The target is a bacterial peptidylprolyl isomerase, with this sequence: DAEKAPLTTENFVQYVKDGHYNGTVFHRVIKGFMIQGGGFEAGMSQKKTRATIQNEADNGLKNKKYSIAMARAMEPHSASAQLFINSSGNDFLNHSGKNVQGWGYAVF

The starting design is a 72-residue minibinder: LERQIERLTERVERLAEEYGAVEPPAARKLGPYADAPPSFSADPRELQRRMSELMSQLISLYLQRILREMNQ

Folding the sequences together gives this model.
């Protein structure tokens, strides 16, 4: 959703244009929760990334089943290339407040 | 488009299960943490090749969805 998540969407499209995801794998799978990928090549080498982006999870988009969102480190504004696809509705990942535990994960 | 996303997402989960490469449900407490270790190692190479193919297919579908939404 480029209107509600413009920075996140632009970041994703740029990584696609750069060929970043070519050869990467879904390296972390939790059945019934999500599948996560885009950070590791086959052979499990971690790929270089661009600068991190602002977390847009406060935009009202929800982590519903089959939505795509950005993985990130503990800091809310730390996503770069890793992403995940929700294999269930995961409301606990949604933005609930502007703090470390509540920022959530940006759907785009 | 949505049926294809669902089918491929389910295929990723089934593939990981086939190789015993899924994490238990309790691991969801870590969330989609970018520094979390992979669910499986560099072996087996066939698993990684198939996961790479599925990644490419799903990336393409989500890109198509984004482009369609921008044209609406």
């Amino acid at each position: 959703d480029a209107e509600k998540a413009p920075l996140t969407t632009e970041n994703f499209v740029q990584y696609v244009k750069d060929g970043h995801y070519n050869g990467t794998v879904f390296h972390r799978v939790i059945k019934g929760f999500m599948i996560q990928g885009g950070g590791f090549e086959a052979g499990m080498s971690q790929k270089k990334t661009r600068a991190t982006i602002q977390n847009e999870a406060d935009n009202g988009l929800k982590n519903k089943k089959y939505s795509i969102a950005m993985a990130r480190a503990m800091e809310p504004h730390s996503a770069s290339a890793q992403l995940f696809i929700n294999s269930s509705g995961n409301d606990f990942l949604n933005h609930s407040g502007k703090n470390v535990q509540g920022w959530g994960y940006a759907v785009f | 488009l949505e049926r294809q996303i669902e089918r491929l997402t389910e295929r990723v989960e089934r593939l990981a299960e086939e190789y015993g490469a899924v994490e238990p449900p309790a691991a969801r407490k870590l969330g989609p943490y970018a520094d979390a270790p992979p669910s499986f190692s560099a072996d087996p190479r066939e698993l990684q090749r198939r996961m790479s193919e599925l990644m490419s297919q799903l990336i393409s579908l989500y890109l198509q969805r984004i482009l369609r939404e921008m044209n609406q």

The site is broad. The binder's first helix lies against target residues K31, I35 and Y66, and its third helix covers a hydrophobic surface that includes the target's F12, F26, I68 and I85. Between them, a short second helix and its flanking loops follow the target's H27 to I30 strand and reach across to its R72, M74 and Y105. All structures and binding outcomes here come from computation, and none were measured.

The first variant combines Y33->R and F40->Y, and predicted binding goes up. In the binder's long loop, R33 does what the tyrosine did, making a backbone hydrogen bond to the target's Q36 and resting against its A73 and M74. Binder Y40 stays against target F26, H27 and M44, while its new hydroxyl bonds to the F26 backbone. That bond is a plausible source of the gain, though the mutations are not tested separately. Both carry forward.

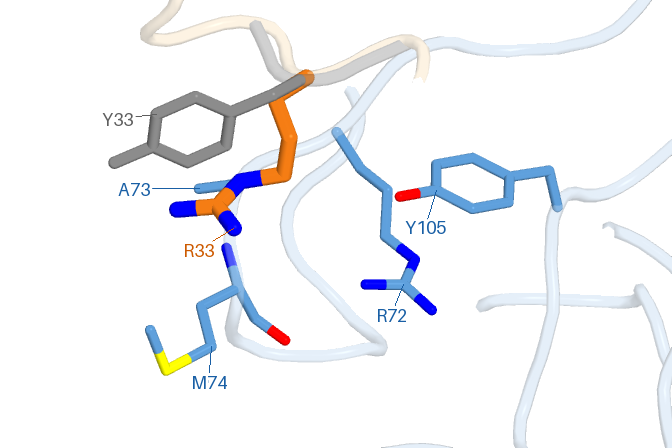
Y33->R beside target R72, A73, M74 and Y105, with the old side chain in gray, the new one in orange and target residues in blue. Only one of the repeated predictions is pictured each time, with dashes for its possible hydrogen bonds; some don't hold up in repeat predictions, and the text doesn't count them.

Once E13->D and L63->P are made, the modelled interaction weakens. In the first helix, binder E13 touches target K31 and hydrogen-bonds to G32 and S87, contacts that the shorter aspartate gives up. Proline at 63 sits closer to target F12 and V16 than leucine does, but may strain the third helix. Either could be responsible, and neither is kept.

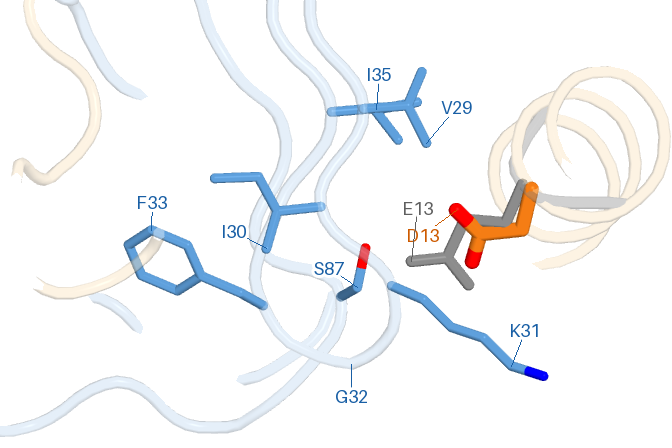
E13->D near target K31, G32, I35 and S87.

Relative to the best design so far, V22->E with I59->V gives an equivalent predicted binder. Loop position 22 only grazes target V29 and K31 with either side chain, and the smaller valine in the third helix still reaches target F12 and Y21. The pair is set aside.

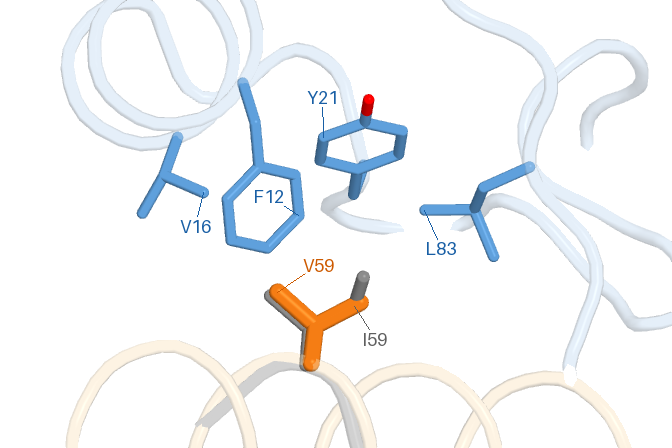
I59->V with target F12, V16, Y21 and L83.

E6->M and P24->N leave the binder about as sticky as before in the prediction. Methionine leans on target Y66 just as glutamate does, suggesting that this contact needs no negative charge. Binder position 24 stays at the fringe of target I30. Neither mutation is adopted.

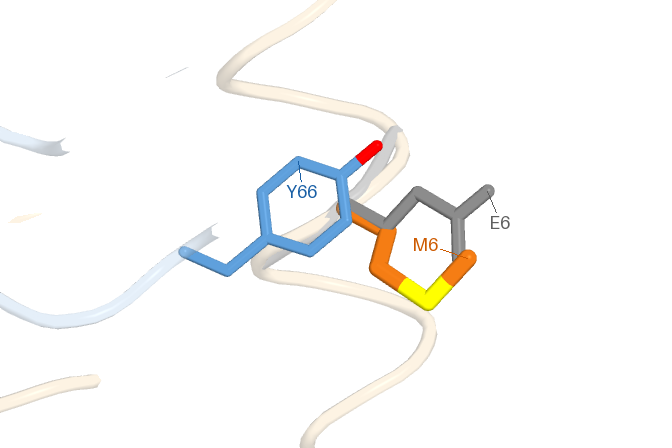
E6->M next to target Y66.

With A34->V and A42->R, computed binding stays put. Binder V34 keeps the backbone pairing with target R72 and adds contact with A73, but loses a hydrogen bond to Q82, perhaps an even trade. Binder R42 touches target G43, as alanine already did. The best design so far is unchanged.

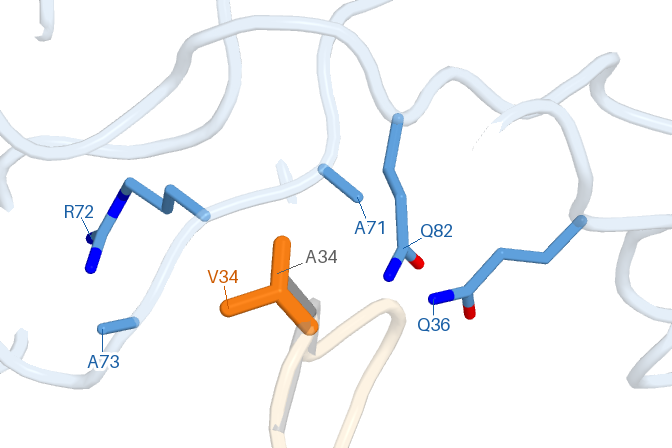
A34->V among target Q36, A71, R72, A73 and Q82.

After V22->D and S41->G, the predicted interaction is stronger. Binder D22 settles against target V29, which valine and glutamate only brushed. Position 41 remains at the edge of target M44, although glycine may let the loop bend more comfortably. These small contact changes do not clearly explain the gain. Both mutations join the best design so far.

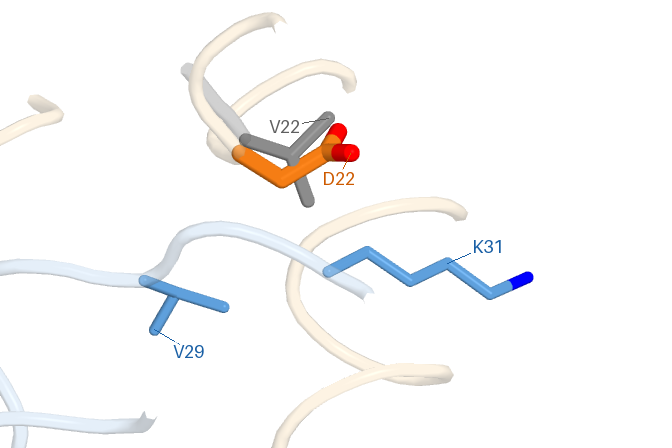
V22->D beside target V29 and K31.

Compared with that updated design, I5->S plus A34->V is expected to bind about equally well. Binder S5 now touches target Y66, though the hydrogen bond from binder E10 to that tyrosine disappears. Valine at 34 again gains target A73 and gives up the bond to Q82, so it appears tolerated without being useful. Neither change is retained.

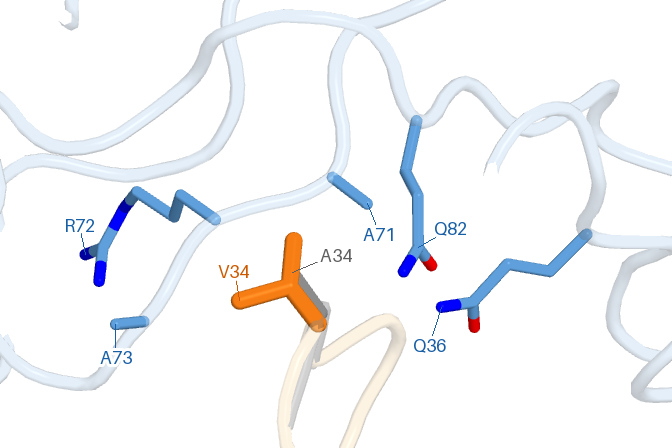
A34->V with target A71, R72, A73 and Q82 around it.

E13->L and G31->A make the modelled binder no more or less sticky. Leucine exchanges the glutamate's hydrogen bonds for hydrophobic contact with target I35, which may compensate in a way that aspartate could not. Binder A31 keeps its backbone bond to target R28 and adds a touch on Y105. This pair is also left behind.

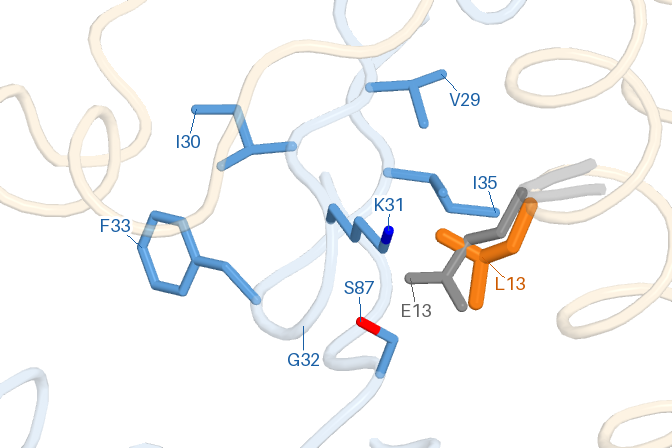
E13->L alongside target K31, G32, I35 and S87.

Next come E6->R and S52->N, and predicted binding rises. Binder R6 continues to lie against target Y66, now joined by binder I5. In the third helix, N52 preserves serine's hydrogen bond to the backbone of target T24 and also reaches G23. A closer fit on either helix could account for the improvement. Both mutations carry forward.

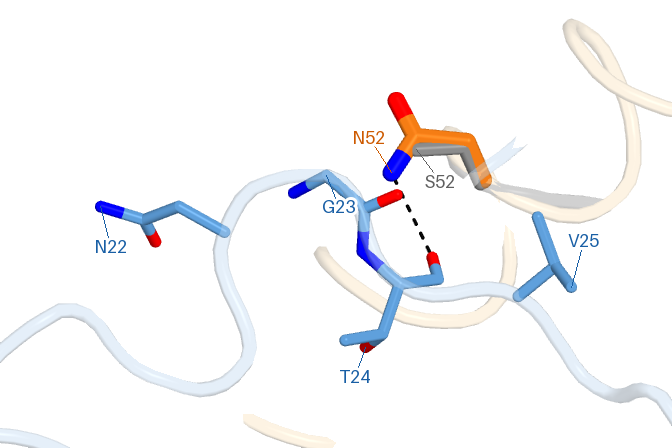
S52->N beside target N22, G23, T24 and V25.

Once P24->L and A42->I are in place, the computed interaction is undermined. The contacts offer no explanation, since binder position 24 still skims target I30 and position 42 still meets target G43. Adding greasy loop side chains with nothing new to bury them against may be unhelpful. The variant is dropped.

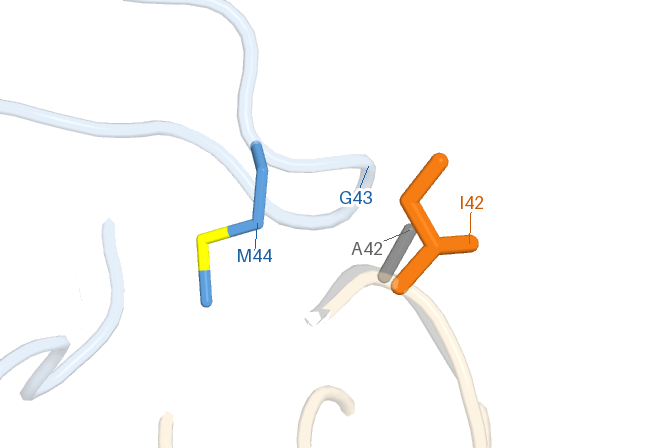
A42->I next to target G43 and M44.

Against the best design so far, P32->L with R33->H makes a poorer predicted binder. Leucine reaches more of the target, adding F33, M34 and A71, and histidine keeps the arginine's contacts. However, neighboring binder A34 stops packing against target A71 and Q82. Proline's rigid ring may help shape this loop, and touching more residues need not mean fitting better. Both mutations are discarded.

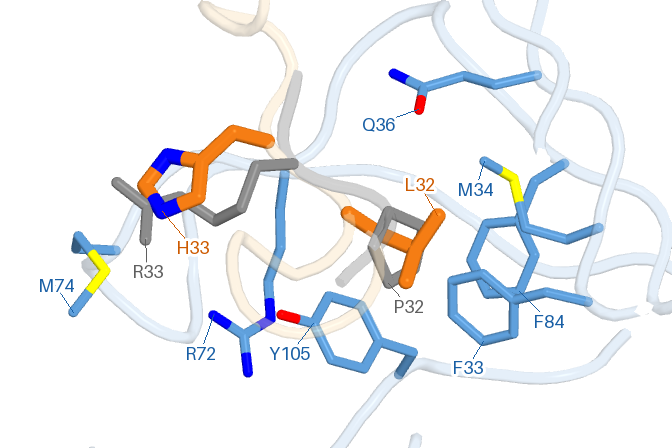
P32->L and R33->H among target F33, M34, Q36, R72, M74, F84 and Y105.

Y40->F and Y62->P render the binder far less sticky in the model. Each removes a hydrogen bond to the target backbone, at F26 and Y66 respectively. Position 62 also loses contact with target I85, and a proline inside the third helix probably disturbs its backbone hydrogen bonding. Both tyrosines stay.

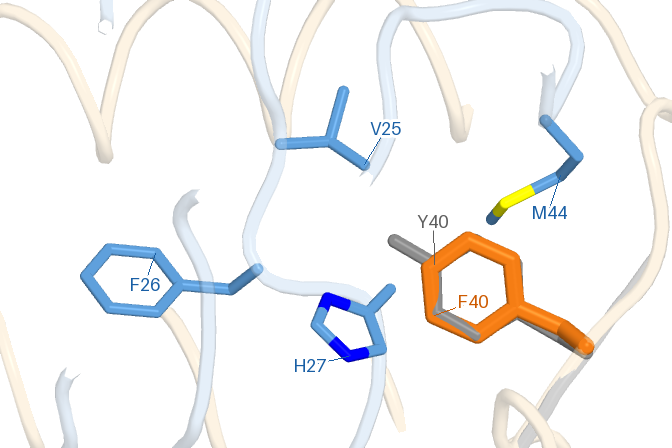
Y40->F with target V25, F26, H27 and M44.

For R33->M with L54->R, predicted binding falls sharply. Methionine reproduces the contacts at position 33, but drops the positive charge. In the third helix, R54 presses a charged side chain against target F26, which may suit that hydrophobic patch poorly. Binder E10 also loses its bond to target Y66. The pair is rejected.

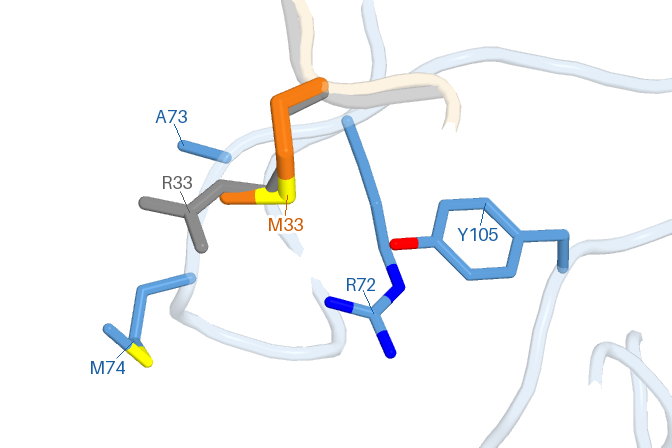
R33->M near target R72, A73, M74 and Y105.

When I5->D and E69->D are introduced, the modelled interaction is greatly weakened. Binder D5 has no stable hold on target Y66, and the shorter D69 no longer hydrogen-bonds to the backbone of target D1. Binder T9, E10 and V12 lose contacts too, suggesting that the first helix sits less snugly. Neither mutation is kept.

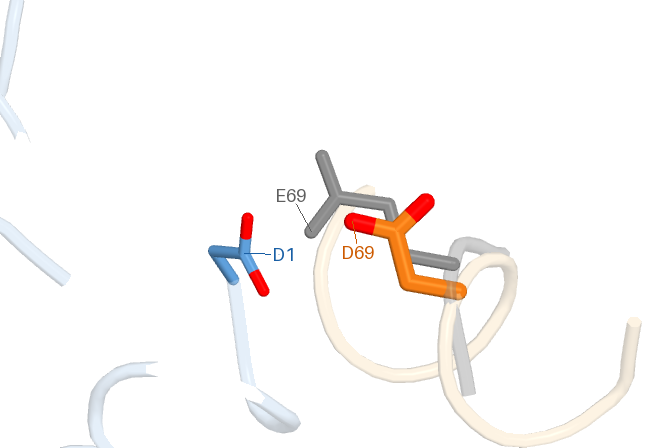
E69->D beside target D1.

Relative to the best design so far, L30->I and P38->T give a much poorer predicted binder. Position 30, in the short helix, hardly meets the target either way. Binder T38 keeps target H27 and F40 but loses M44, and it lacks proline's grip on the loop's shape. That could matter, as could a beta-branched isoleucine in a helix. The variant goes no further.

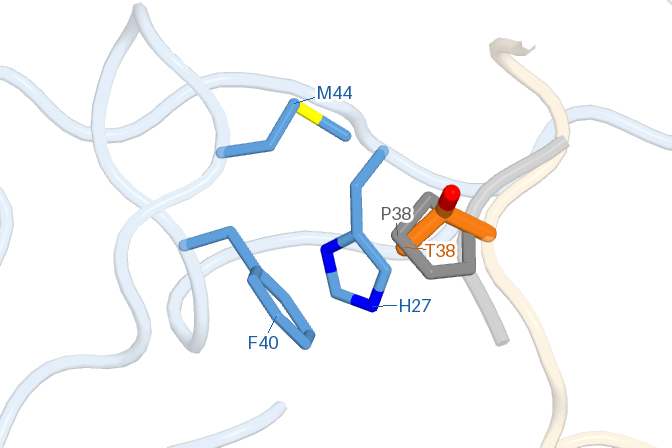
P38->T with target H27, F40 and M44.

A16->Q together with A34->W leaves the binder much less sticky, by computation. Locally both look productive, as glutamine bonds to the backbone of target V29 and tryptophan to that of S78. But binder E23 loses its salt bridge to target R28 and its backbone pairing with V29. The added bulk may displace an existing anchor, and both alanines are retained.

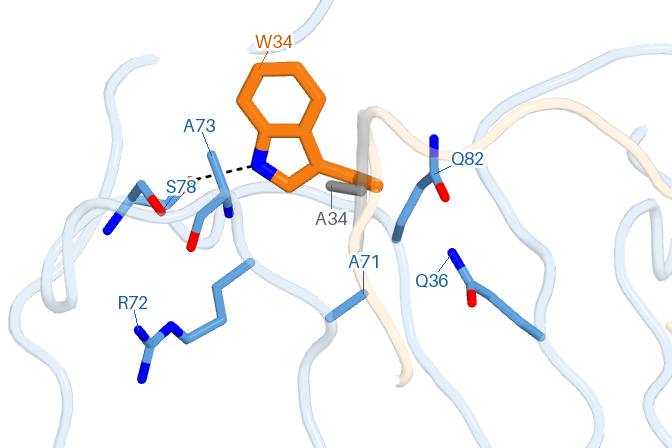
A34->W among target A71, R72, A73, S78 and Q82.

With E23->D and Y62->F, expected binding goes down. Binder D23 preserves the salt bridge and backbone pairing. Binder F62 still finds hydrophobic partners in target F12, I68 and F108, but has no hydroxyl to bond with the backbone of Y66. This makes position 62 the likelier cause, without proving it. Neither change carries forward.

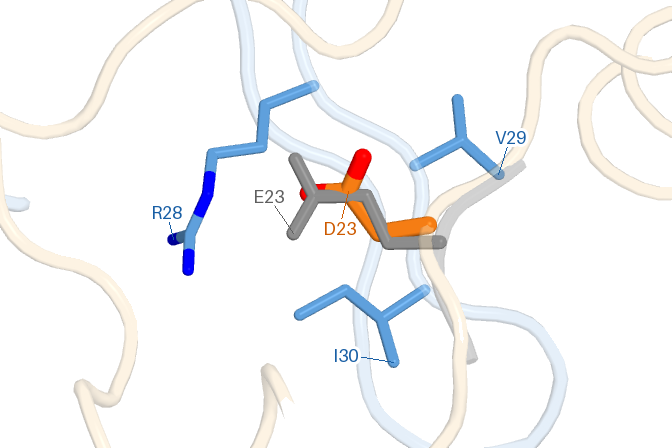
E23->D beside target R28, V29 and I30.

Once R33->K and L54->D are made, the predicted interaction is weaker. Lysine keeps the arginine's contacts and adds a hydrogen bond to target Y105, yet binder A34 and D35 lose packing next door. Aspartate at 54 puts a charge near target F26 and is a poorer helix former than leucine, either of which might contribute. The pair is dropped.

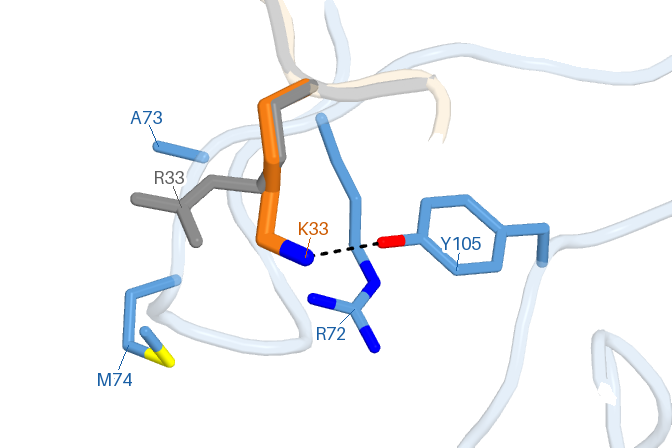
R33->K alongside target R72, A73, M74 and Y105.

Compared with the best design so far, Y40->F plus L58->W is predicted to bind far worse. Binder F40 loses both its hydrogen bond and its packing with target F26. Tryptophan spreads onto target F12, I68 and L83, but binder Y62, one helical turn away, loses its hold on target Y66 and I85. The large ring seems to crowd its neighbor. Neither mutation is taken up.

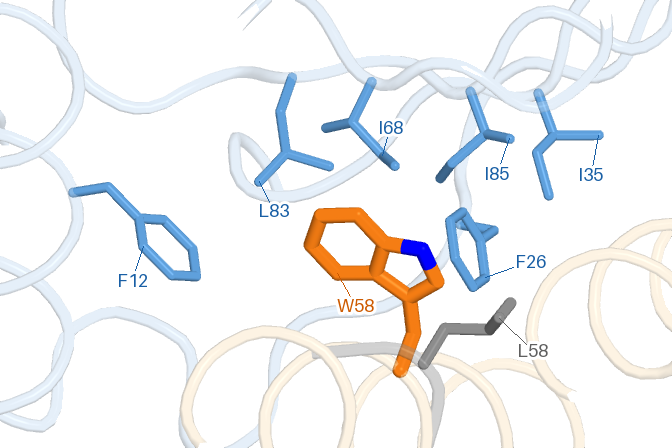
L58->W among target F12, F26, I35, I68, L83 and I85.

The best design overall carries E6->R, V22->D, Y33->R, F40->Y, S41->G and S52->N. It is predicted to bind far better than the start, with a confidently modelled interface.

Its sequence is: LERQIRRLTERVERLAEEYGADEPPAARKLGPRADAPPSYGADPRELQRRMNELMSQLISLYLQRILREMNQ

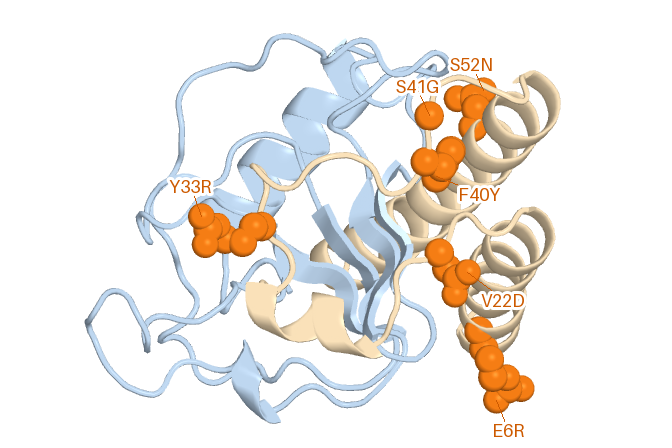
The final complex, with the target in pale blue, the binder in pale orange and side chains that differ from the start as orange spheres.

So what does this target want? Because the mutations come in pairs, lessons about single positions remain inferences. The predictions favor moderately sized hydrophobic side chains at binder positions 12, 55, 58, 59 and 66, covering the surface around target F12, F26 and I85. They also favor tyrosines at binder positions 40 and 62, where the ring packs and the hydroxyl bonds to the target backbone. Every variant that removes either tyrosine fares worse. Farther out, the preferred design rests I5 and R6 against target Y66, and N52 against target G23 and T24.

In the binder's loops, the predictions favor an acid at 23 to pair with target R28, along with prolines at 32 and 38, arginine at 33, a small residue at 34, and the combination of D22 and G41. They argue against prolines in the third helix, charges at binder positions 5 and 54, and bulky replacements at 16, 34 or 58 that gain local contacts while established ones slip away.